# Changing a minibinder against a DUF2384 domain-containing protein

The target is a DUF2384 domain-containing protein from Cytophagaceae.

Target sequence: MILVCESEQAEGATVSASLPRTNPRSLLQVVSRYREILTSVTQRAAQEDAPTVASFLGLSLTNYYTKRRGELPFTYADVTRLTHRYGTEQERADLQRFFQVRDGLYSWLQNSPIPLVRFRRLLGLQHYRDFSRRGQHPDTWRLYDLEKIGQFLAQVGQV

Starting binder sequence: QFDFAAVPNASEEQIEQAEFVVERGRQEGLSAEEILRILEVLFRQDGNDNSEFIAAIRRALEAA

Modelled complex:
């Protein structure tokens, strides 16, 4: 049910782009929720001994403190591990929904009525291959990229 | 189907992108207003609102 881009595509319209249900409100909602989960699980982790948390994440203590100060982002893998250990059942489910939306986004964009080049330009990417990598390696989507796309989709489709 | 090349202010890229949006939008069941909203945002990003081109596209969509 949470394969938002691809499963909507399969529901009887072979060439249809999946505009409405994974459109900007859904994308912005899962991005916002991801940020809330990150805040909650990092606050809970900060109550534990820092070397213990750093070891759990596979980080040096220095890198853990750098990420905690906001000077380096926690990766998706870091957030997954933090949420597994410090998250509620609902937070784990919401994080998986975020990953499902992220993982389906490139295919959704390819099938939308908006030329794919417009999203590449929105993200400041000069080469198609840099943009298309997100389809094969969805962990390369930056959270900021997802937010920019969601805001752009709101401009073209929600008003 | 649409003769967008007759509009003097549209670049070749704008014409190609408008044809893409119109064709794909109609395939998805978008209304003419939904299609035109997409195009208005795209042209605004180009720094050329191109209201004459938008009007031509509207006329073409209404005739279909």
């Amino acid at each position: 049910m949470i394969l938002v881009c691809e499963s909507e595509q399969a529901e009887g319209a072979t060439v249809s782009a999946s505009l409405p249900r994974t459109n900007p409100r859904s994308l912005l909602q899962v991005v916002s929720r991801y940020r809330e989960i990150l805040t909650s699980v990092t606050q809970r982790a900060a109550q534990e001994d820092a070397p213990t948390v750093a070891s759990f994440l596979g980080l040096s203590l220095t890198n853990y403190y750098t990420k905690r100060r906001g000077e380096l982002p926690f990766t998706y893998a870091d957030v997954t591990r933090l949420t597994h250990r410090y998250g509620t059942e609902q937070e784990r489910a919401d994080l998986q929904r975020f990953f499902q939306v992220r993982d389906g986004l490139y295919s959704w964009l390819q099938n939308s009525p908006i030329p794919l080049v417009r999203f590449r330009r929105l993200l400041g990417l000069q080469h198609y291959r840099d943009f298309s990598r997100r389809g094969q390696h969805p962990d390369t989507w930056r959270l900021y990229d997802l937010e920019k796309i969601g805001q752009f989709l709101a401009q073209v489709g929600q008003v | 189907q649409f003769d967008f090349a007759a509009v003097p202010n549209a670049s070749e890229e704008q014409i190609e992108q408008a044809e893409f949006v119109v064709e794909r939008g109609r395939q998805e069941g978008l209304s003419a207003e939904e299609i035109l909203r997409i195009l208005e945002v795209l042209f605004r990003q180009d720094g050329n609102d191109n209201s004459e081109f938008i009007a031509a596209i509207r006329r073409a969509l209404e005739a279909a």

All structures and binding outcomes described here were computed, and none was measured.

1. F20H ranked worse than the starting design, which remained the template. On binder helix 1, Phe20 had rested against the target's loop residues Pro113, Ile114 and Pro115, whereas histidine reached only Pro115. Binder Arg24 also lost its hydrogen bond to the backbone of target Ser112. A smaller, more polar ring was probably a poorer cover for this nonpolar stretch.

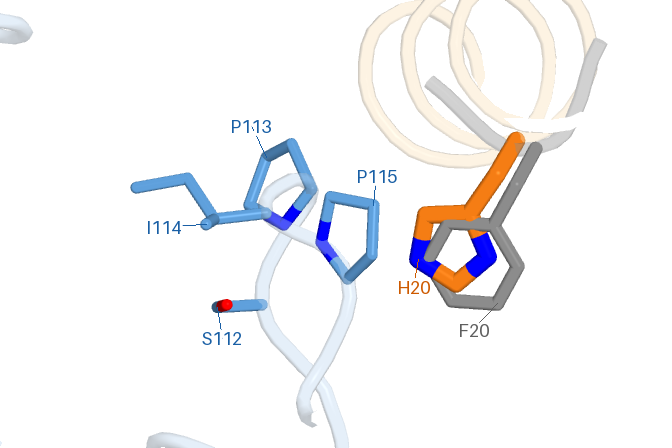
F20H beside target Ser112, Pro113, Ile114 and Pro115, with the old side chain in gray, the new one in orange and target residues in blue. Here and below, any dashes link polar atoms that lie close in one sampled model; some don't hold up in repeat predictions, and the text doesn't count them.

2. With E28R, predicted affinity rose, and this mutant became the template. Glu28, on binder helix 1, had only grazed target Asn111. Arginine hydrogen-bonded to that residue's backbone and lay against both Asn111 and Ser112. Elsewhere, binder Arg37 gained contact with target Gly157, and binder Gln45 formed a hydrogen bond to target Arg118. The benefit could have come from these contacts or simply from removing the glutamate.

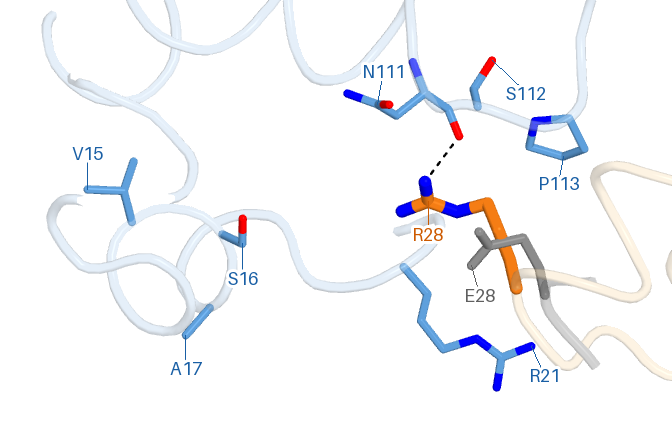
E28R with target Arg21, Asn111, Ser112 and Pro113.

3. Q27A left predicted affinity about the same, and the template was kept. Neither glutamine nor alanine at this helix 1 position had a lasting contact with the target, which probably explains the indifference. Binder Arg37 lost its contact with target Gly157 at no evident cost.

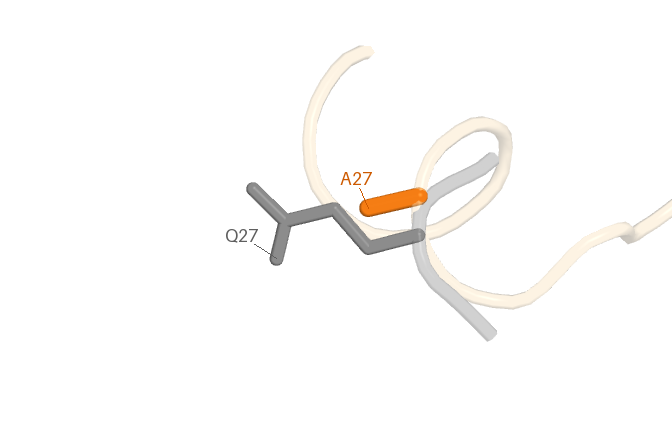
Q27A, with no target residue near enough to be drawn.

4. R28I ranked level with the template and was not carried forward. Isoleucine gave up arginine's contacts with target Asn111 and Ser112 and leaned on Pro113 instead. The contacts that binder Arg37 and Gln45 had gained with E28R also disappeared. Either the new nonpolar contact compensated, or the earlier gain had owed more to losing glutamate than to anything particular to arginine.

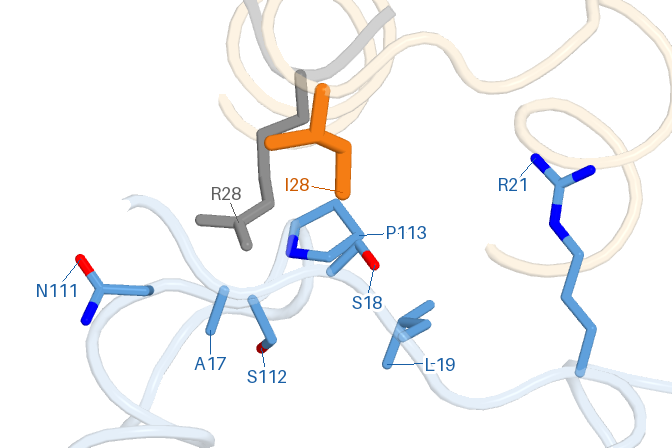
R28I with target Arg21, Asn111, Ser112 and Pro113.

5. For E13D+V21W+E40V, predicted affinity fell sharply, so the template stood. On binder helix 1, Glu13 had formed a salt bridge with target Arg121, and Val21 had brushed target Pro113 and Pro115. Glu40, on helix 2, had no regular partner on the target. The mutant could not be placed reliably, leaving its contacts unknown. A shorter acid might have missed Arg121, or tryptophan might have crowded the prolines, but no single change could be blamed.

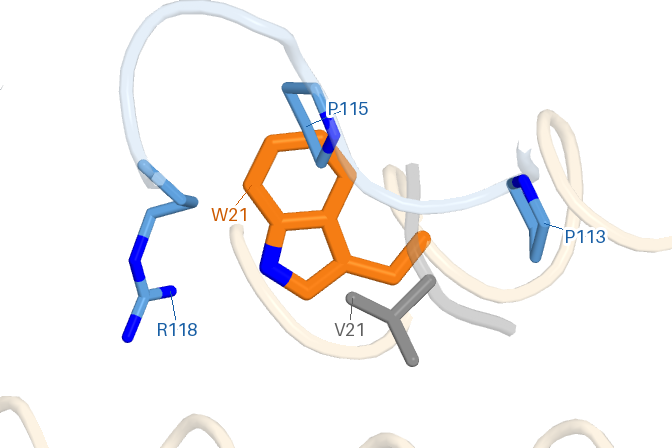
V21W with target Pro113, Pro115 and Arg118.

6. R24T+R28S+L42I made no clear difference to predicted affinity, and the template was retained. The binder shifted on the target. Thr24 kept contact with target Pro113 but lacked arginine's hydrogen bonds to the Gln110 and Ser112 backbones, and Ser28 made no lasting contact. On binder helix 2, Ile42 preserved leucine's contact and main-chain hydrogen bond with target Arg118. Both it and binder Val41 now also touched target Phe152, while binder Arg37 left target Gly157. Added nonpolar contact may have offset the lost hydrogen bonds.

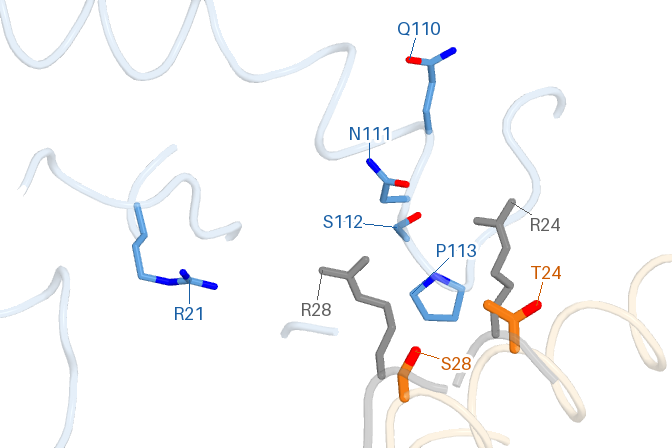
R24T and R28S with target Gln110, Asn111, Ser112 and Pro113.

7. Predicted affinity decreased with Q17A+D46S, and the mutant was set aside. Both changes removed polar partners of target Arg118: a hydrogen bond from Gln17 on binder helix 1 and a salt bridge from Asp46 on helix 2. Ala17 only skimmed the arginine, and Ser46 had no persistent contact. Binder Gln45 also lost its bond to Arg118, and binder Arg28 lay less closely against target Asn111. Binder Glu13 picked up a salt bridge to Arg118, apparently too little to compensate. The cost could not be divided between the two changes.

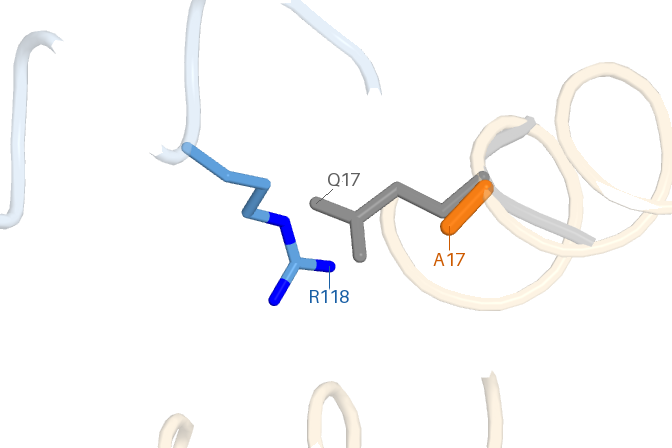
Q17A with target Arg118, the old binder superimposed on the new pose.

8. V21Q+E40K+L42I ranked far below the template, which was kept. No dependable model of the complex emerged. In the template, binder Val21 had lightly touched target Pro113 and Pro115, Glu40 had made no sustained contact, and Leu42 had sat against target Arg118. Because Ile42 had been tolerated in mutant 6, suspicion fell more on the polar residue at 21 or the charge reversal at 40, though neither was tested alone.

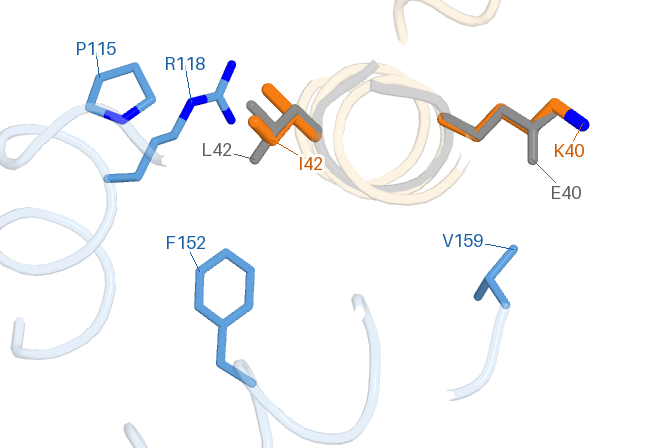
L42I and E40K with target Pro115, Arg118, Phe152 and Val159, the mutant superimposed on the template's pose.

9. L42E caused a large fall in predicted affinity and was dropped. Binder Leu42 had lain against target Arg118, hydrogen-bonding to it through the main chain, and the glutamate mutant had no trustworthy pose. An acid beside an arginine can look attractive, but target Pro115 and Phe152 were also close by. The likely problem was burying a charge in largely nonpolar surroundings.

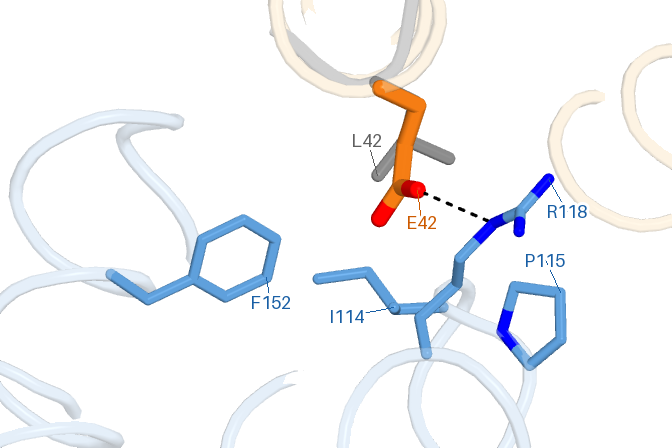
L42E with target Ile114, Pro115, Arg118 and Phe152.

10. With L42D, predicted affinity fell steeply, and the template again stood. The binder's placement was too uncertain to say what replaced leucine's contacts with target Arg118. Aspartate resembles leucine in shape but is charged and less favorable in a helix. With acids of both lengths faring so poorly, position 42 appeared to need a hydrophobic side chain.

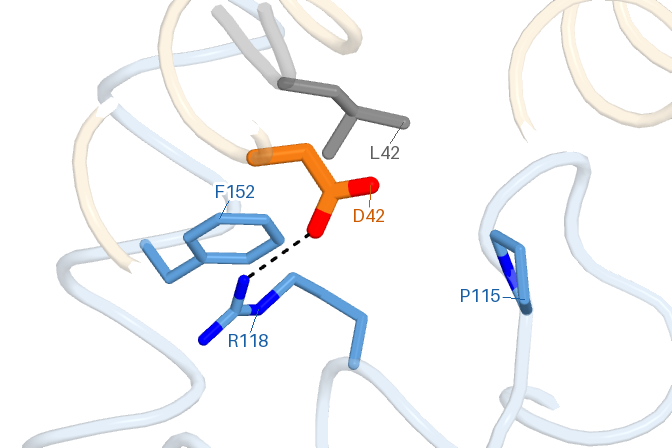
L42D with target Pro115, Arg118 and Phe152.

11. R37H+L42F increased predicted affinity and became the new template. On binder helix 2, Arg37 had rested against target Val156 and Gly157. Histidine kept the Val156 contact and added hydrogen bonds to the backbones of target Gln155 and Gln158. Phe42 retained leucine's interactions with target Arg118 and extended to Ile114, Pro115 and Phe152, suggesting that the larger ring filled this nonpolar site more completely. Binder Arg28 lost its close fit against target Asn111. Either change, or both, could have produced the gain.

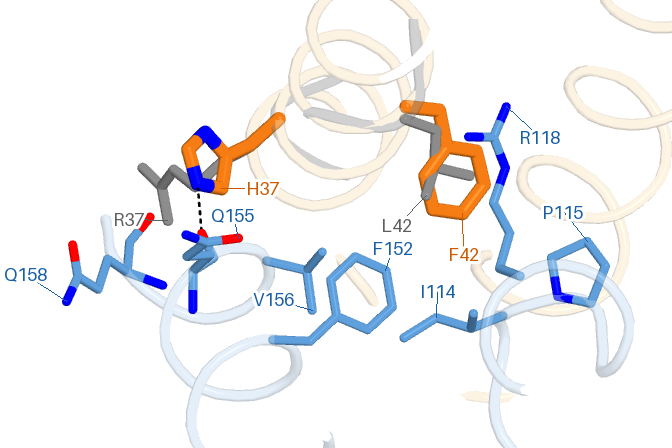
L42F and R37H with target Ile114, Pro115, Arg118, Phe152, Gln155, Val156 and Gln158, the old binder superimposed on the new pose.

12. E13L+V21D+R28Q ranked much worse, leaving mutant 11 as the template. The complex could not be modelled with confidence. Binder Leu13 could not have kept glutamate's salt bridge with target Arg121, and Asp21 put a charge where valine had skirted target Pro113 and Pro115. The third change replaced the binder arginine that had bonded to the backbone of target Asn111. As position 28 had already accepted isoleucine and serine, the other two changes were the likelier causes.

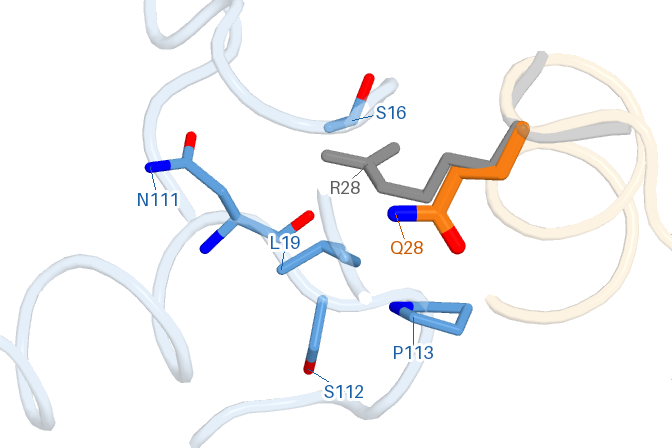
R28Q with target Leu19, Asn111, Ser112 and Pro113, the mutant superimposed on the template's pose.

13. Q17D+E23N+R28Q ranked better and took over as the template. On binder helix 1, Asp17 formed a salt bridge with target Arg118 where glutamine had offered a neutral hydrogen bond. Gln28 kept the bond to the backbone of target Asn111 and, through its own main chain, gained one to target Arg21. Position 23 stayed clear of the target before and after. The charge pairing was a plausible source of the improvement, consistent with mutant 7, but it was not isolated.

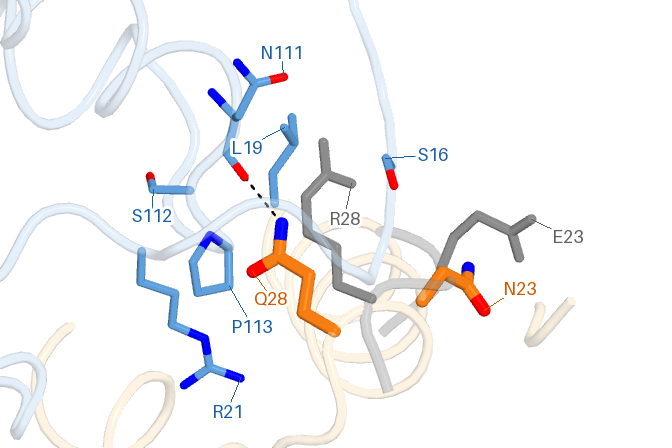
R28Q and E23N with target Arg21, Asn111, Ser112 and Pro113.

14. Predicted affinity held roughly steady with Q1S+Q45R, and neither change was adopted. Position 1, at the binder's N-terminus, engaged the target with neither side chain. On binder helix 2, Gln45 had by now formed a hydrogen bond to target Gln155. Arginine kept that bond and added contact with target Phe152, but the extra contact brought no evident benefit.

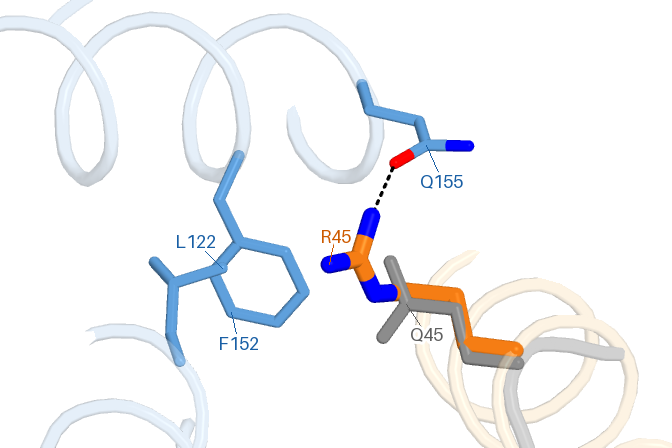
Q45R with target Leu122, Phe152 and Gln155, the old binder superimposed on the new pose.

15. H37M lowered predicted affinity, so histidine stayed in the template. Binder His37 had touched target Val156 and hydrogen-bonded to the backbone of Gln155. Methionine lay against target Val156 and Val159 but could not donate that bond. This single change suggested that a well-placed polar bond was worth more here than extra hydrophobic contact.

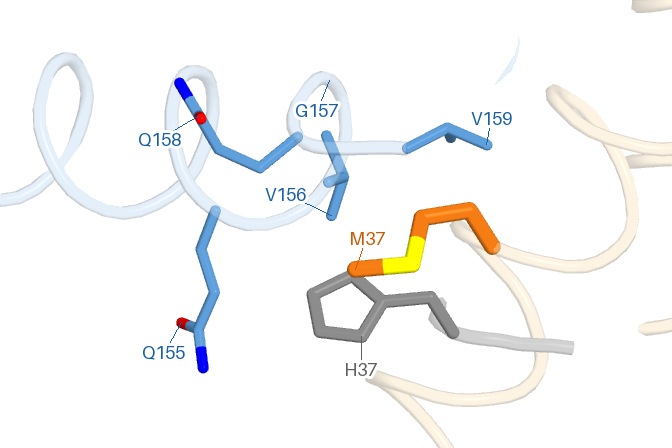
H37M with target Gln155, Val156, Gly157, Gln158 and Val159.

16. V7E ranked about the same as the template and was not kept. Position 7 lay in a binder loop, where neither valine nor glutamate made lasting contact with the target. The added charge was probably too distant to matter.

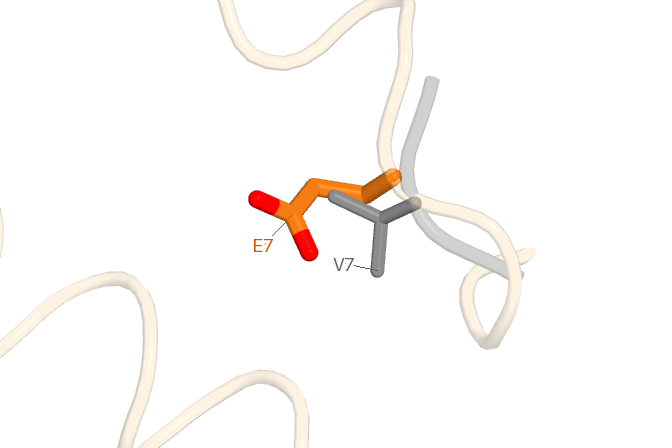
V7E, with no target residue within drawing range.

The best design was mutant 13, which carried Q17D+E23N+E28Q+R37H+L42F relative to the start. It ranked far better than the starting design, and its interface was predicted with confidence.

Final binder sequence: QFDFAAVPNASEEQIEDAEFVVNRGRQQGLSAEEILHILEVFFRQDGNDNSEFIAAIRRALEAA

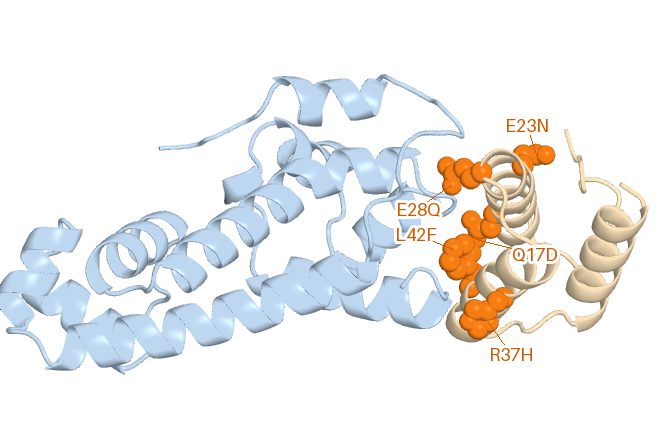
The whole final complex, with the target in pale blue, the binder in pale orange and side chains that differ from the start as orange spheres.

Against this target, the predictions favored a nonpolar center with polar partners around it. Binder Phe20 and Phe42 covered the target's Pro113–Pro115 loop, with Phe42 also reaching Arg118 and Phe152. Binder Leu30 added contact with target Pro113, and Val41 with target Gln155 and Val156. Position 20 did better with phenylalanine than histidine, and position 42 suited hydrophobic side chains.

The favored design met the target's arginines with acids: binder Glu13, Asp17 and Asp46 all paired with Arg118, and Glu13 also with Arg121. At the edges, histidine at binder position 37 bonded to the backbone of target Gln155, whose residue also received a bond from binder Gln45. Binder Arg24 and Gln28 bonded to the target backbone from Gln110 to Ser112, though these contacts appeared more replaceable. Binder positions 1, 7 and 27 made little difference.

The predictions argued against an acid at binder position 42, the original glutamate at 28, methionine at 37, and removing the Arg118 partners at 17 and 46 together. Glu13, Val21 and Glu40 are also safer left alone: every mutant that altered them ranked far worse, although none of those changes was tested by itself.